# A minibinder for a bacterial alcohol dehydrogenase domain

The target is a bacterial protein containing an alcohol dehydrogenase catalytic domain. The site comprises an exposed strand, neighbouring loops and helices.

Target sequence: MIKSVKAYAATSATAPLALYPITRRPPRPDDVEIDILYCGVCHSDLHTARNDWGWTHYPIVLGHEIIGRVVAVGSQVSKFKVGDQVGVGCMVDSCGHCDACTEGHEQHCRDSATYTYGAPDRIDGSLTQGGYAEKVVVKESFVETGKRLGRCPQEWLRAVVRACIEKTDYPIPAELMPSTPSW

Starting minibinder: GKYFYYFFLMTKEEDGKKPGFEPIYDDNVTQEDLELVEWLIDLAKNNDFDEESYKKLIKLRDEIKEKLKNQ

The two are predicted to dock like this:
Amino acid sequence: MIKSVKAYAATSATAPLALYPITRRPPRPDDVEIDILYCGVCHSDLHTARNDWGWTHYPIVLGHEIIGRVVAVGSQVSKFKVGDQVGVGCMVDSCGHCDACTEGHEQHCRDSATYTYGAPDRIDGSLTQGGYAEKVVVKESFVETGKRLGRCPQEWLRAVVRACIEKTDYPIPAELMPSTPSW
Amino acid sequence: GKYFYYFFLMTKEEDGKKPGFEPIYDDNVTQEDLELVEWLIDLAKNNDFDEESYKKLIKLRDEIKEKLKNQ
């Protein structure tokens, strides 16, 4: 287990976010271990923390718009290496053996893709904990590259957000785009 | 459809520096954006976050309030 990961959690629907160290699973052979540099904040994070939809289990670490740097890779990881800048969206895992997974469409896993926070972990059934934390462990297929342009993660996020806000023809290379969450 | 994103960045501490926020927003703000920023202000106020990030969040909150009055 990766112990004492700094994180911020809601402990109830009415409690403010507070420092709440968590544990992370060690990476499986197809996992990537990521030190989180930035995490976007989304309205759905607030709704989940307040239990607006009635399904939130506590304590919970929110955040599903993650930018970070790879610090370890499992033995079967081929797309990333230590030092790579990467992004993670709203899904982190899948069954890996259904038709959708074996065809490279793991977001459509027949056993449902695992949400970055608020869902049962596939290995131990614990609540998945999101990106308001210093570290996350994610299956390789749900990790996106951002390293090819040499920009710092903060500048990359600003460029993507600026283009979306201004509704311009700003050409954002595909390898810099974060994972598109299914919202 | 077209989407507007607000990214609030939670940066990792550098050598003795505290965690912080980098607010990003556009001119088309909503009441829900105000609620989100106030939630983040509570986090920064009640934890040992970077003082400049707290000031940025306060400034952002006040700017959103002003924009909502003029929409």
């Amino acid at each position: 287990m990766i112990k004492s990961v700094k994180a911020y959690a809601a402990t109830s629907a009415t409690a403010p976010l507070a420092l709440y160290p968590i544990t992370r699973r060690p990476p499986r052979p197809d996992d990537v271990e990521i030190d989180i540099l930035y995490c976007g904040v989304c309205h759905s994070d607030l709704h989940t923390a307040r239990n607006d939809w009635g399904w939130t289990h506590y304590p919970i670490v929110l955040g599903h718009e993650i930018i970070g740097r790879v610090v370890a890779v499992g033995s079967q990881v081929s797309k990333f290496k230590v030092g790579d800048q990467v992004g993670v969206g709203c899904m982190v895992d899948s069954c890996g053996h259904c038709d959708a997974c074996t065809e490279g469409h793991e977001q459509h896993c027949r056993d449902s893709a695992t949400y970055t926070y608020g869902a049962p972990d596939r290995i131990d059934g614990s609540l998945t904990q999101g990106g308001y934390a210093e570290k996350v462990v994610v299956k390789e297929s749900f990790v996106e590259t951002g390293k090819r342009l040499g920009r710092c993660p903060q500048e990359w996020l600003r460029a993507v957000v600026r283009a979306c806000i201004e509704k311009t023809d700003y050409p954002i290379p595909a390898e810099l785009m974060p994972s598109t969450p299914s919202w | 459809g077209k989407y507007f994103y607000y990214f609030f960045l939670m940066t990792k501490e550098e050598d003795g520096k505290k965690p912080g926020f980098e607010p990003i927003y556009d001119d088309n703000v909503t009441q829900e954006d105000l609620e989100l920023v106030e939630w983040l202000i509570d986090l920064a106020k009640n934890n040992d976050f970077d003082e400049e990030s707290y000031k940025k969040l306060i400034k952002l909150r006040d700017e959103i309030k002003e924009k909502l009055k003029n929409q």

All structures and binding effects here are computed, not measured.

## The binder's first helix

Trial 1 assesses p.Glu35Gln, p.Leu36Gln and p.Phe49Trp, and predicted binding is weaker than that of the running best, our starting design. Binder position 35 loses its salt bridge to target Arg50, and position 36 loses target Leu46. New hydrogen bonds, from Gln36 to the target's His43 backbone and from Trp49 to target Tyr8, apparently cannot compensate.

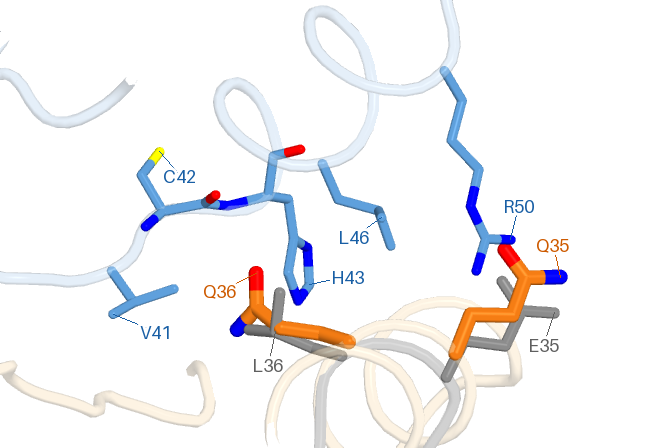
Mutations p.Leu36Gln and p.Glu35Gln near target His43, Leu46 and Arg50, with old side chains gray, new ones orange and target residues blue. Only one of the repeated predictions is pictured each time, with dashes for its possible hydrogen bonds; the description keeps to bonds found in a majority of the models.

Trial 2, p.Glu35Ala with p.Leu40Arg, gives a far weaker predicted binder. The model cannot place it reliably, so explanations are tentative: alanine cannot pair with target Arg50, and arginine brings charge where leucine touched the target's nonpolar Val41.

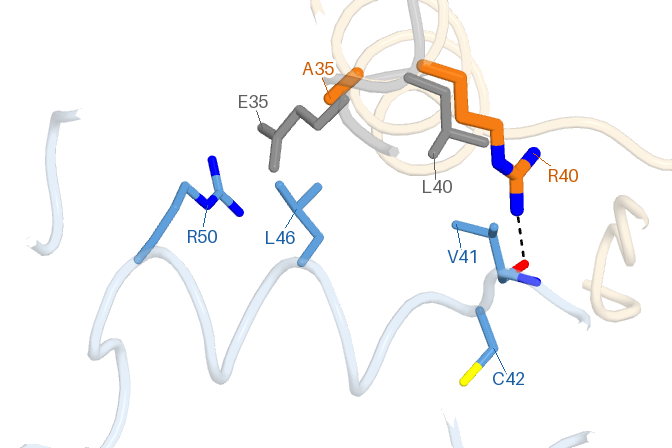
Mutations p.Leu40Arg and p.Glu35Ala near target Val41 and Arg50.

## The first strand and its surroundings

With p.Tyr6Phe, p.Leu9Met and p.Glu32Leu in trial 3, predicted binding stays put. In a shifted pose, binder Phe6 forms a backbone hydrogen bond with target Val41, and Leu32 meets target His43 and His47. Binder Met9 keeps target Tyr38 but loses Gln154, so gains and losses may cancel.

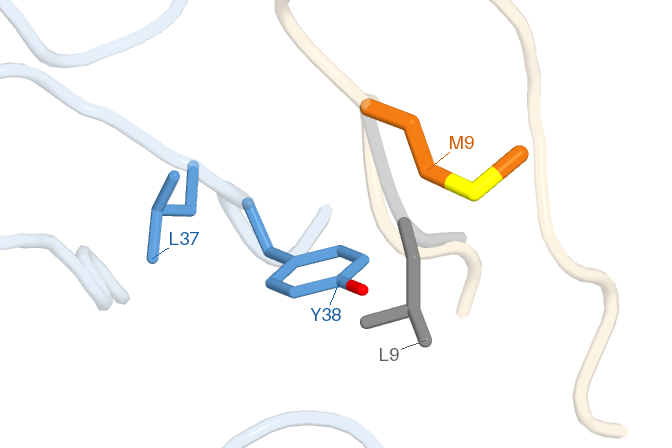
Mutation p.Leu9Met beside target Leu37 and Tyr38, with the old binder superposed on the new pose.

Trial 4 tests p.Tyr6Arg, p.Thr11Ile and p.Trp39Phe, and modelled binding is weaker. The pose moves, binder Arg6 finds no stable partner, and Ile11 settles against target Tyr132, Ala133 and Glu134. Binder Phe39 reaches target Arg50 but gives up Asp45 and Tyr132, suggesting that the smaller ring fills tryptophan's site less well.

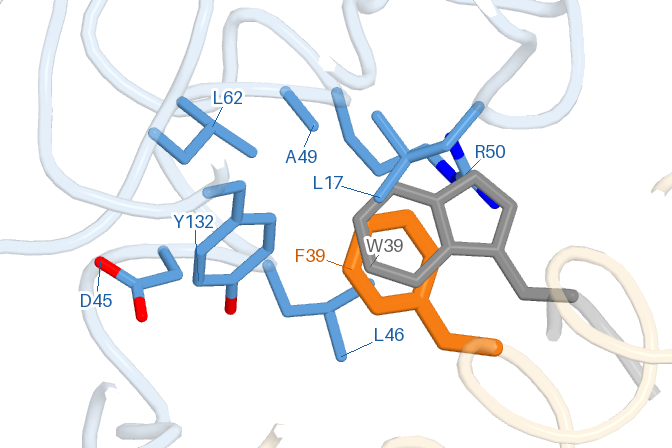
Mutation p.Trp39Phe among target Leu17, Asp45, Leu46 and Tyr132.

Trial 5, p.Phe4Trp, p.Met10Val and p.Ile24Val, yields an equally effective predicted binder. As the pose shifts, binder position 4 trades target Ile165 for His43, position 10 trades target Tyr8 for Tyr38, and position 24 lets go of target Arg158. These contacts seem negotiable.

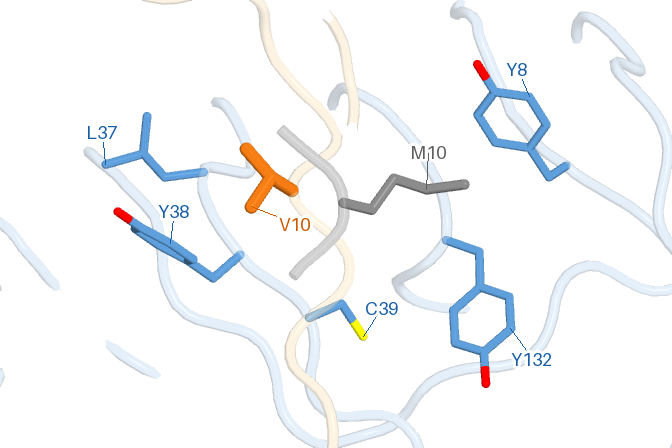
Mutation p.Met10Val near target Tyr8 and Tyr38.

For p.Leu9Ile and p.Leu36Lys in trial 6, predicted binding goes down. Binder Ile9 keeps only target Tyr38, while Lys36 merely grazes the target's Val41, His43 and Leu46. Other replacements at position 9 lose target Gln154 without a net penalty, so I suspect the charged lysine on this largely nonpolar patch.

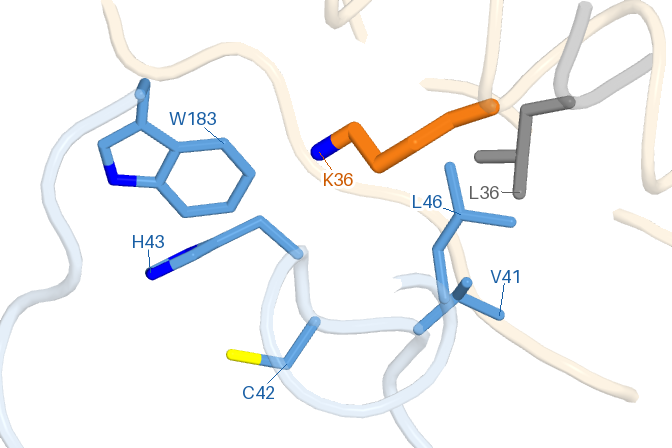
Mutation p.Leu36Lys facing target Val41, His43 and Leu46.

Trial 7 examines p.Lys2Pro and p.Leu9Phe, and computed binding is on par with the running best. Binder Pro2 picks up target His43. Binder Phe9 leaves target Tyr38 and Gln154 for Tyr8, Tyr132, Ala133 and Glu134, with a backbone hydrogen bond to Leu37. Broader contact need not bring an advantage.

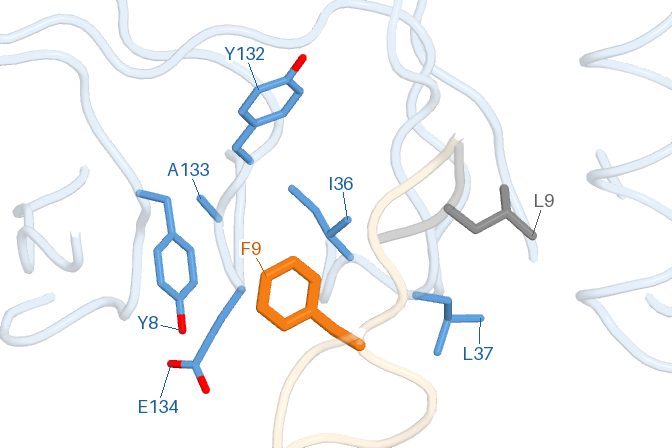
Mutation p.Leu9Phe near target Tyr8, Leu37 and Tyr132, with the old binder superposed on the new pose.

Trial 8, p.Tyr6Leu with p.Leu9His, produces a stronger predicted binder and becomes the running best. Where tyrosine only brushed target Val41, binder Leu6 packs against it and hydrogen-bonds backbone to backbone, as paired strands do. Binder His9 retains target Tyr38, and Met10 gains target Glu134. Better strand pairing is plausible, but Phe6 makes the same bond in trial 3 without a net gain, so that bond is an incomplete explanation.

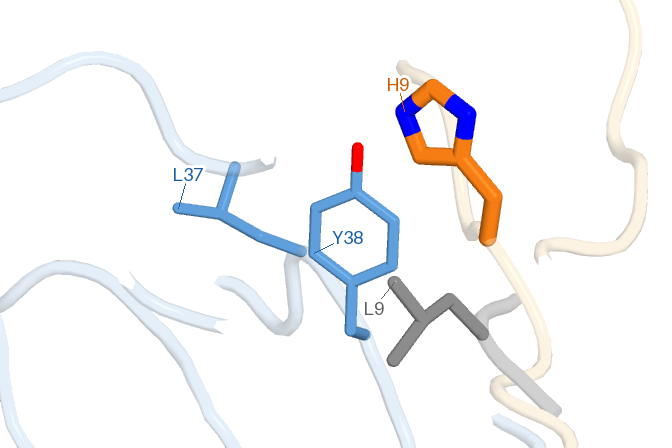
Mutation p.Leu9His beside target Leu37 and Tyr38, with the old binder superposed on the new pose.

## The loops and the helical face

On this new background, trial 9 adds p.Pro19Phe and p.Glu35Lys, and predicted binding drops steeply. Binder Phe19 reaches target Lys6 and Tyr8, but the pose shifts and Met10 loses target Tyr8 and Ala133. Binder Lys35 forfeits the salt bridge and may repel target Arg50.

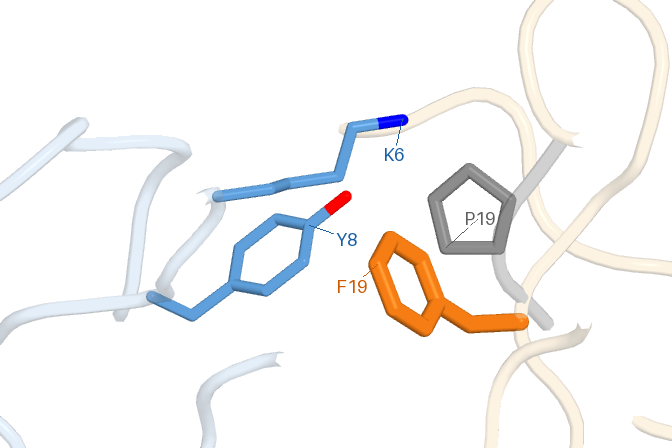
Mutation p.Pro19Phe beside target Lys6 and Tyr8.

Trial 10 assesses p.Glu13Asp and p.Lys56Arg, and modelled binding is weaker. The shorter binder Asp13 loses a glancing contact with target Lys6, while position 56 has no steady partner either way. Packing slips elsewhere, including binder Phe8 against target Cys39, but the contacts offer no clear cause.

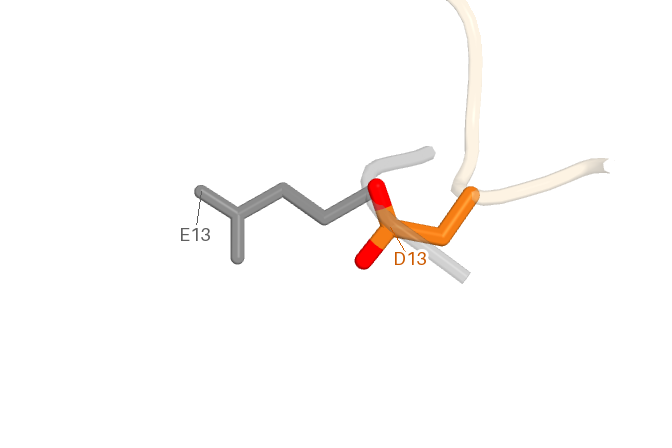
Mutation p.Glu13Asp, with the old binder superposed on the new pose and no target residue close enough to draw.

Trial 11, p.Tyr3Ile with p.Leu36Tyr, makes a much weaker predicted binder. Binder position 3 loses target Ile165. Binder Tyr36 hydrogen-bonds to the target backbone at Val41 and Cys42 but abandons Leu46, so its bulky ring may fit less well than leucine.

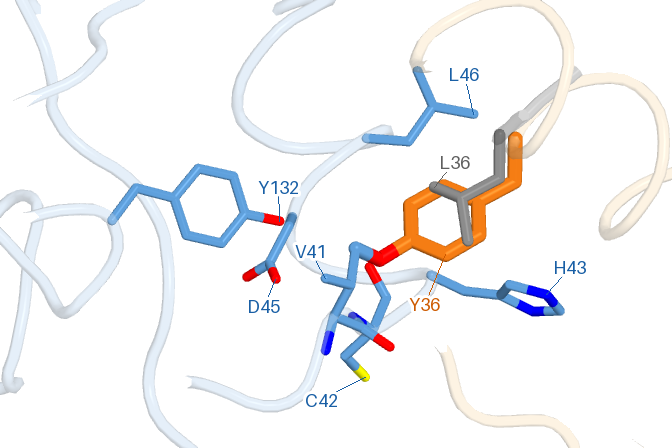
Mutation p.Leu36Tyr near target Val41, Cys42 and Leu46.

With p.Glu13Asp, p.Glu51Lys and p.Lys56Arg in trial 12, predicted binding falls. Binder Asp13 again misses target Lys6, and positions 51 and 56 remain without steady target contacts. Binder Met10 loses its backbone bond to target Leu37, and Lys12 its salt bridge to target Asp35, hinting at a loosened loop.

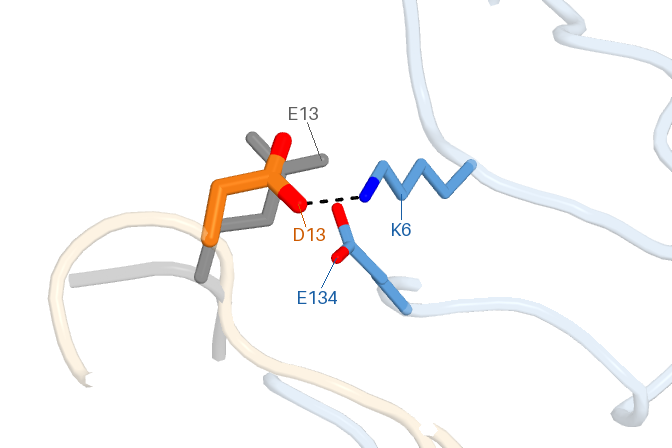
Mutation p.Glu13Asp near target Lys6 and Glu134.

Trial 13 tests p.Phe8Val and p.Lys12Gln, and computed binding is weaker. Binder Val8 keeps the backbone bond to target Cys39 but loses the ring's packing against target Tyr8, Cys39 and Tyr132. Neutral Gln12 cannot form the salt bridge to target Asp35. Either loss could outweigh binder Glu13's new pairing with target Arg69.

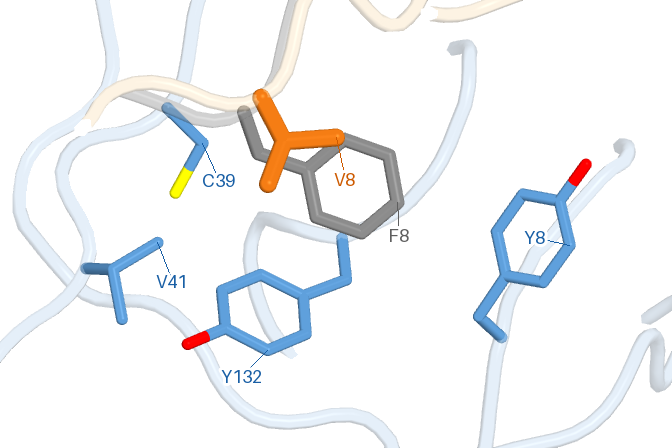
Mutation p.Phe8Val among target Tyr8, Cys39 and Tyr132.

Trial 14, p.Glu13Lys, p.Asp33Lys and p.Leu36Ile, gives a weaker predicted binder with a shifted pose. Binder Lys13 has no stable partner, and Lys33 loses aspartate's hydrogen bond to target His43. Binder Ile36 holds target His43 and Leu46 but releases Val41 and Cys42, so side-chain branching may matter here.

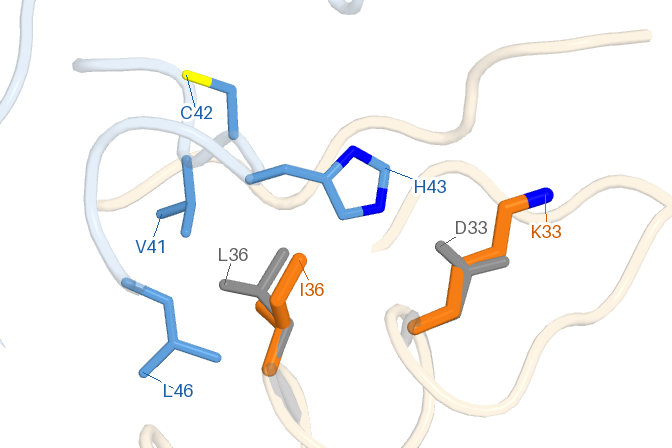
Mutations p.Leu36Ile and p.Asp33Lys near target Val41, His43 and Leu46.

For p.Leu40Ala, p.Leu43Phe and p.Lys56Arg in trial 15, predicted binding goes up, and all are carried forward. Binder Phe43 keeps target Tyr8 and Leu17 and adds Tyr132, an aromatic neighbour suited to its ring. Binder Ala40 withdraws from target Val41 while Phe21 gains that contact, perhaps using the vacated space. Binder Arg56 still lacks a steady partner. Repacking seems likely to help, though no mutation is isolated.

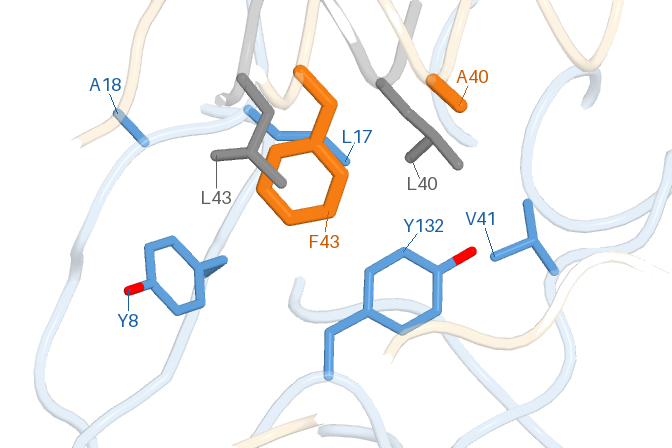
Mutations p.Leu43Phe and p.Leu40Ala near target Tyr8, Leu17, Val41 and Tyr132.

Trial 16 examines p.Leu36Met, p.Asp42Trp and p.Phe43Asp, and modelled binding is far weaker. Binder Met36 keeps leucine's partners, and Trp42 spreads over target Thr14, Ala15 and Pro16. Binder Asp43 hydrogen-bonds to the target's Leu17 backbone but loses Tyr8 and Tyr132, and the pose shifts. A carboxylate is probably a poor substitute for a ring among those tyrosines.

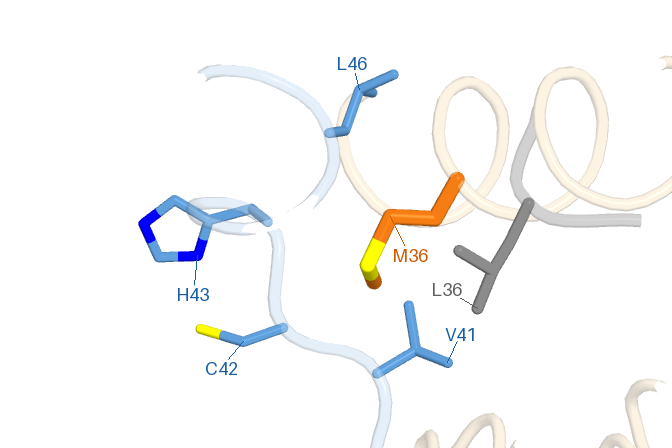
Mutation p.Leu36Met against target Val41, Cys42 and His43.

## The whole interface

The best design is that of trial 15, carrying p.Tyr6Leu, p.Leu9His, p.Leu40Ala, p.Leu43Phe and p.Lys56Arg. It is predicted to bind far better than the start, with a confidently modelled interface.

Final sequence: GKYFYLFFHMTKEEDGKKPGFEPIYDDNVTQEDLELVEWAIDFAKNNDFDEESYKRLIKLRDEIKEKLKNQ

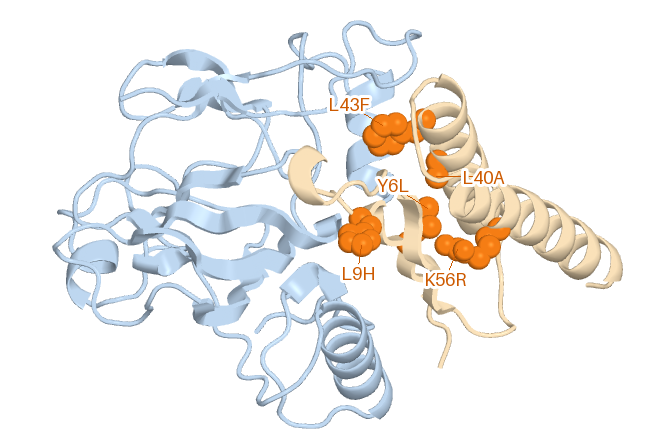
The final complex, with the target pale blue, the binder pale orange and side chains that differ from the start as orange spheres.

Because the mutations come in groups, individual preferences are inferences. The predictions favor a binder strand whose Leu6, Phe8 and Met10 pair with the target backbone at Val41, Cys39 and Leu37, while binder Phe7 covers target Tyr38, Leu157 and Val161. They favor aromatic binder residues at 8 and 43 against target Tyr8 and Tyr132, tryptophan at 39 against target Leu17 and Leu46, and leucine at 36 against target Val41 and His43. Alanine suffices at binder position 40 alongside Phe43. Binder Glu35 and Lys12 supply opposite charges for target Arg50 and Asp35.

The predictions argue against removing those salt bridges, replacing Leu36, shrinking the rings at binder positions 8 and 39, or putting charge at 36, 40 or 43, even when a new hydrogen bond comes in exchange.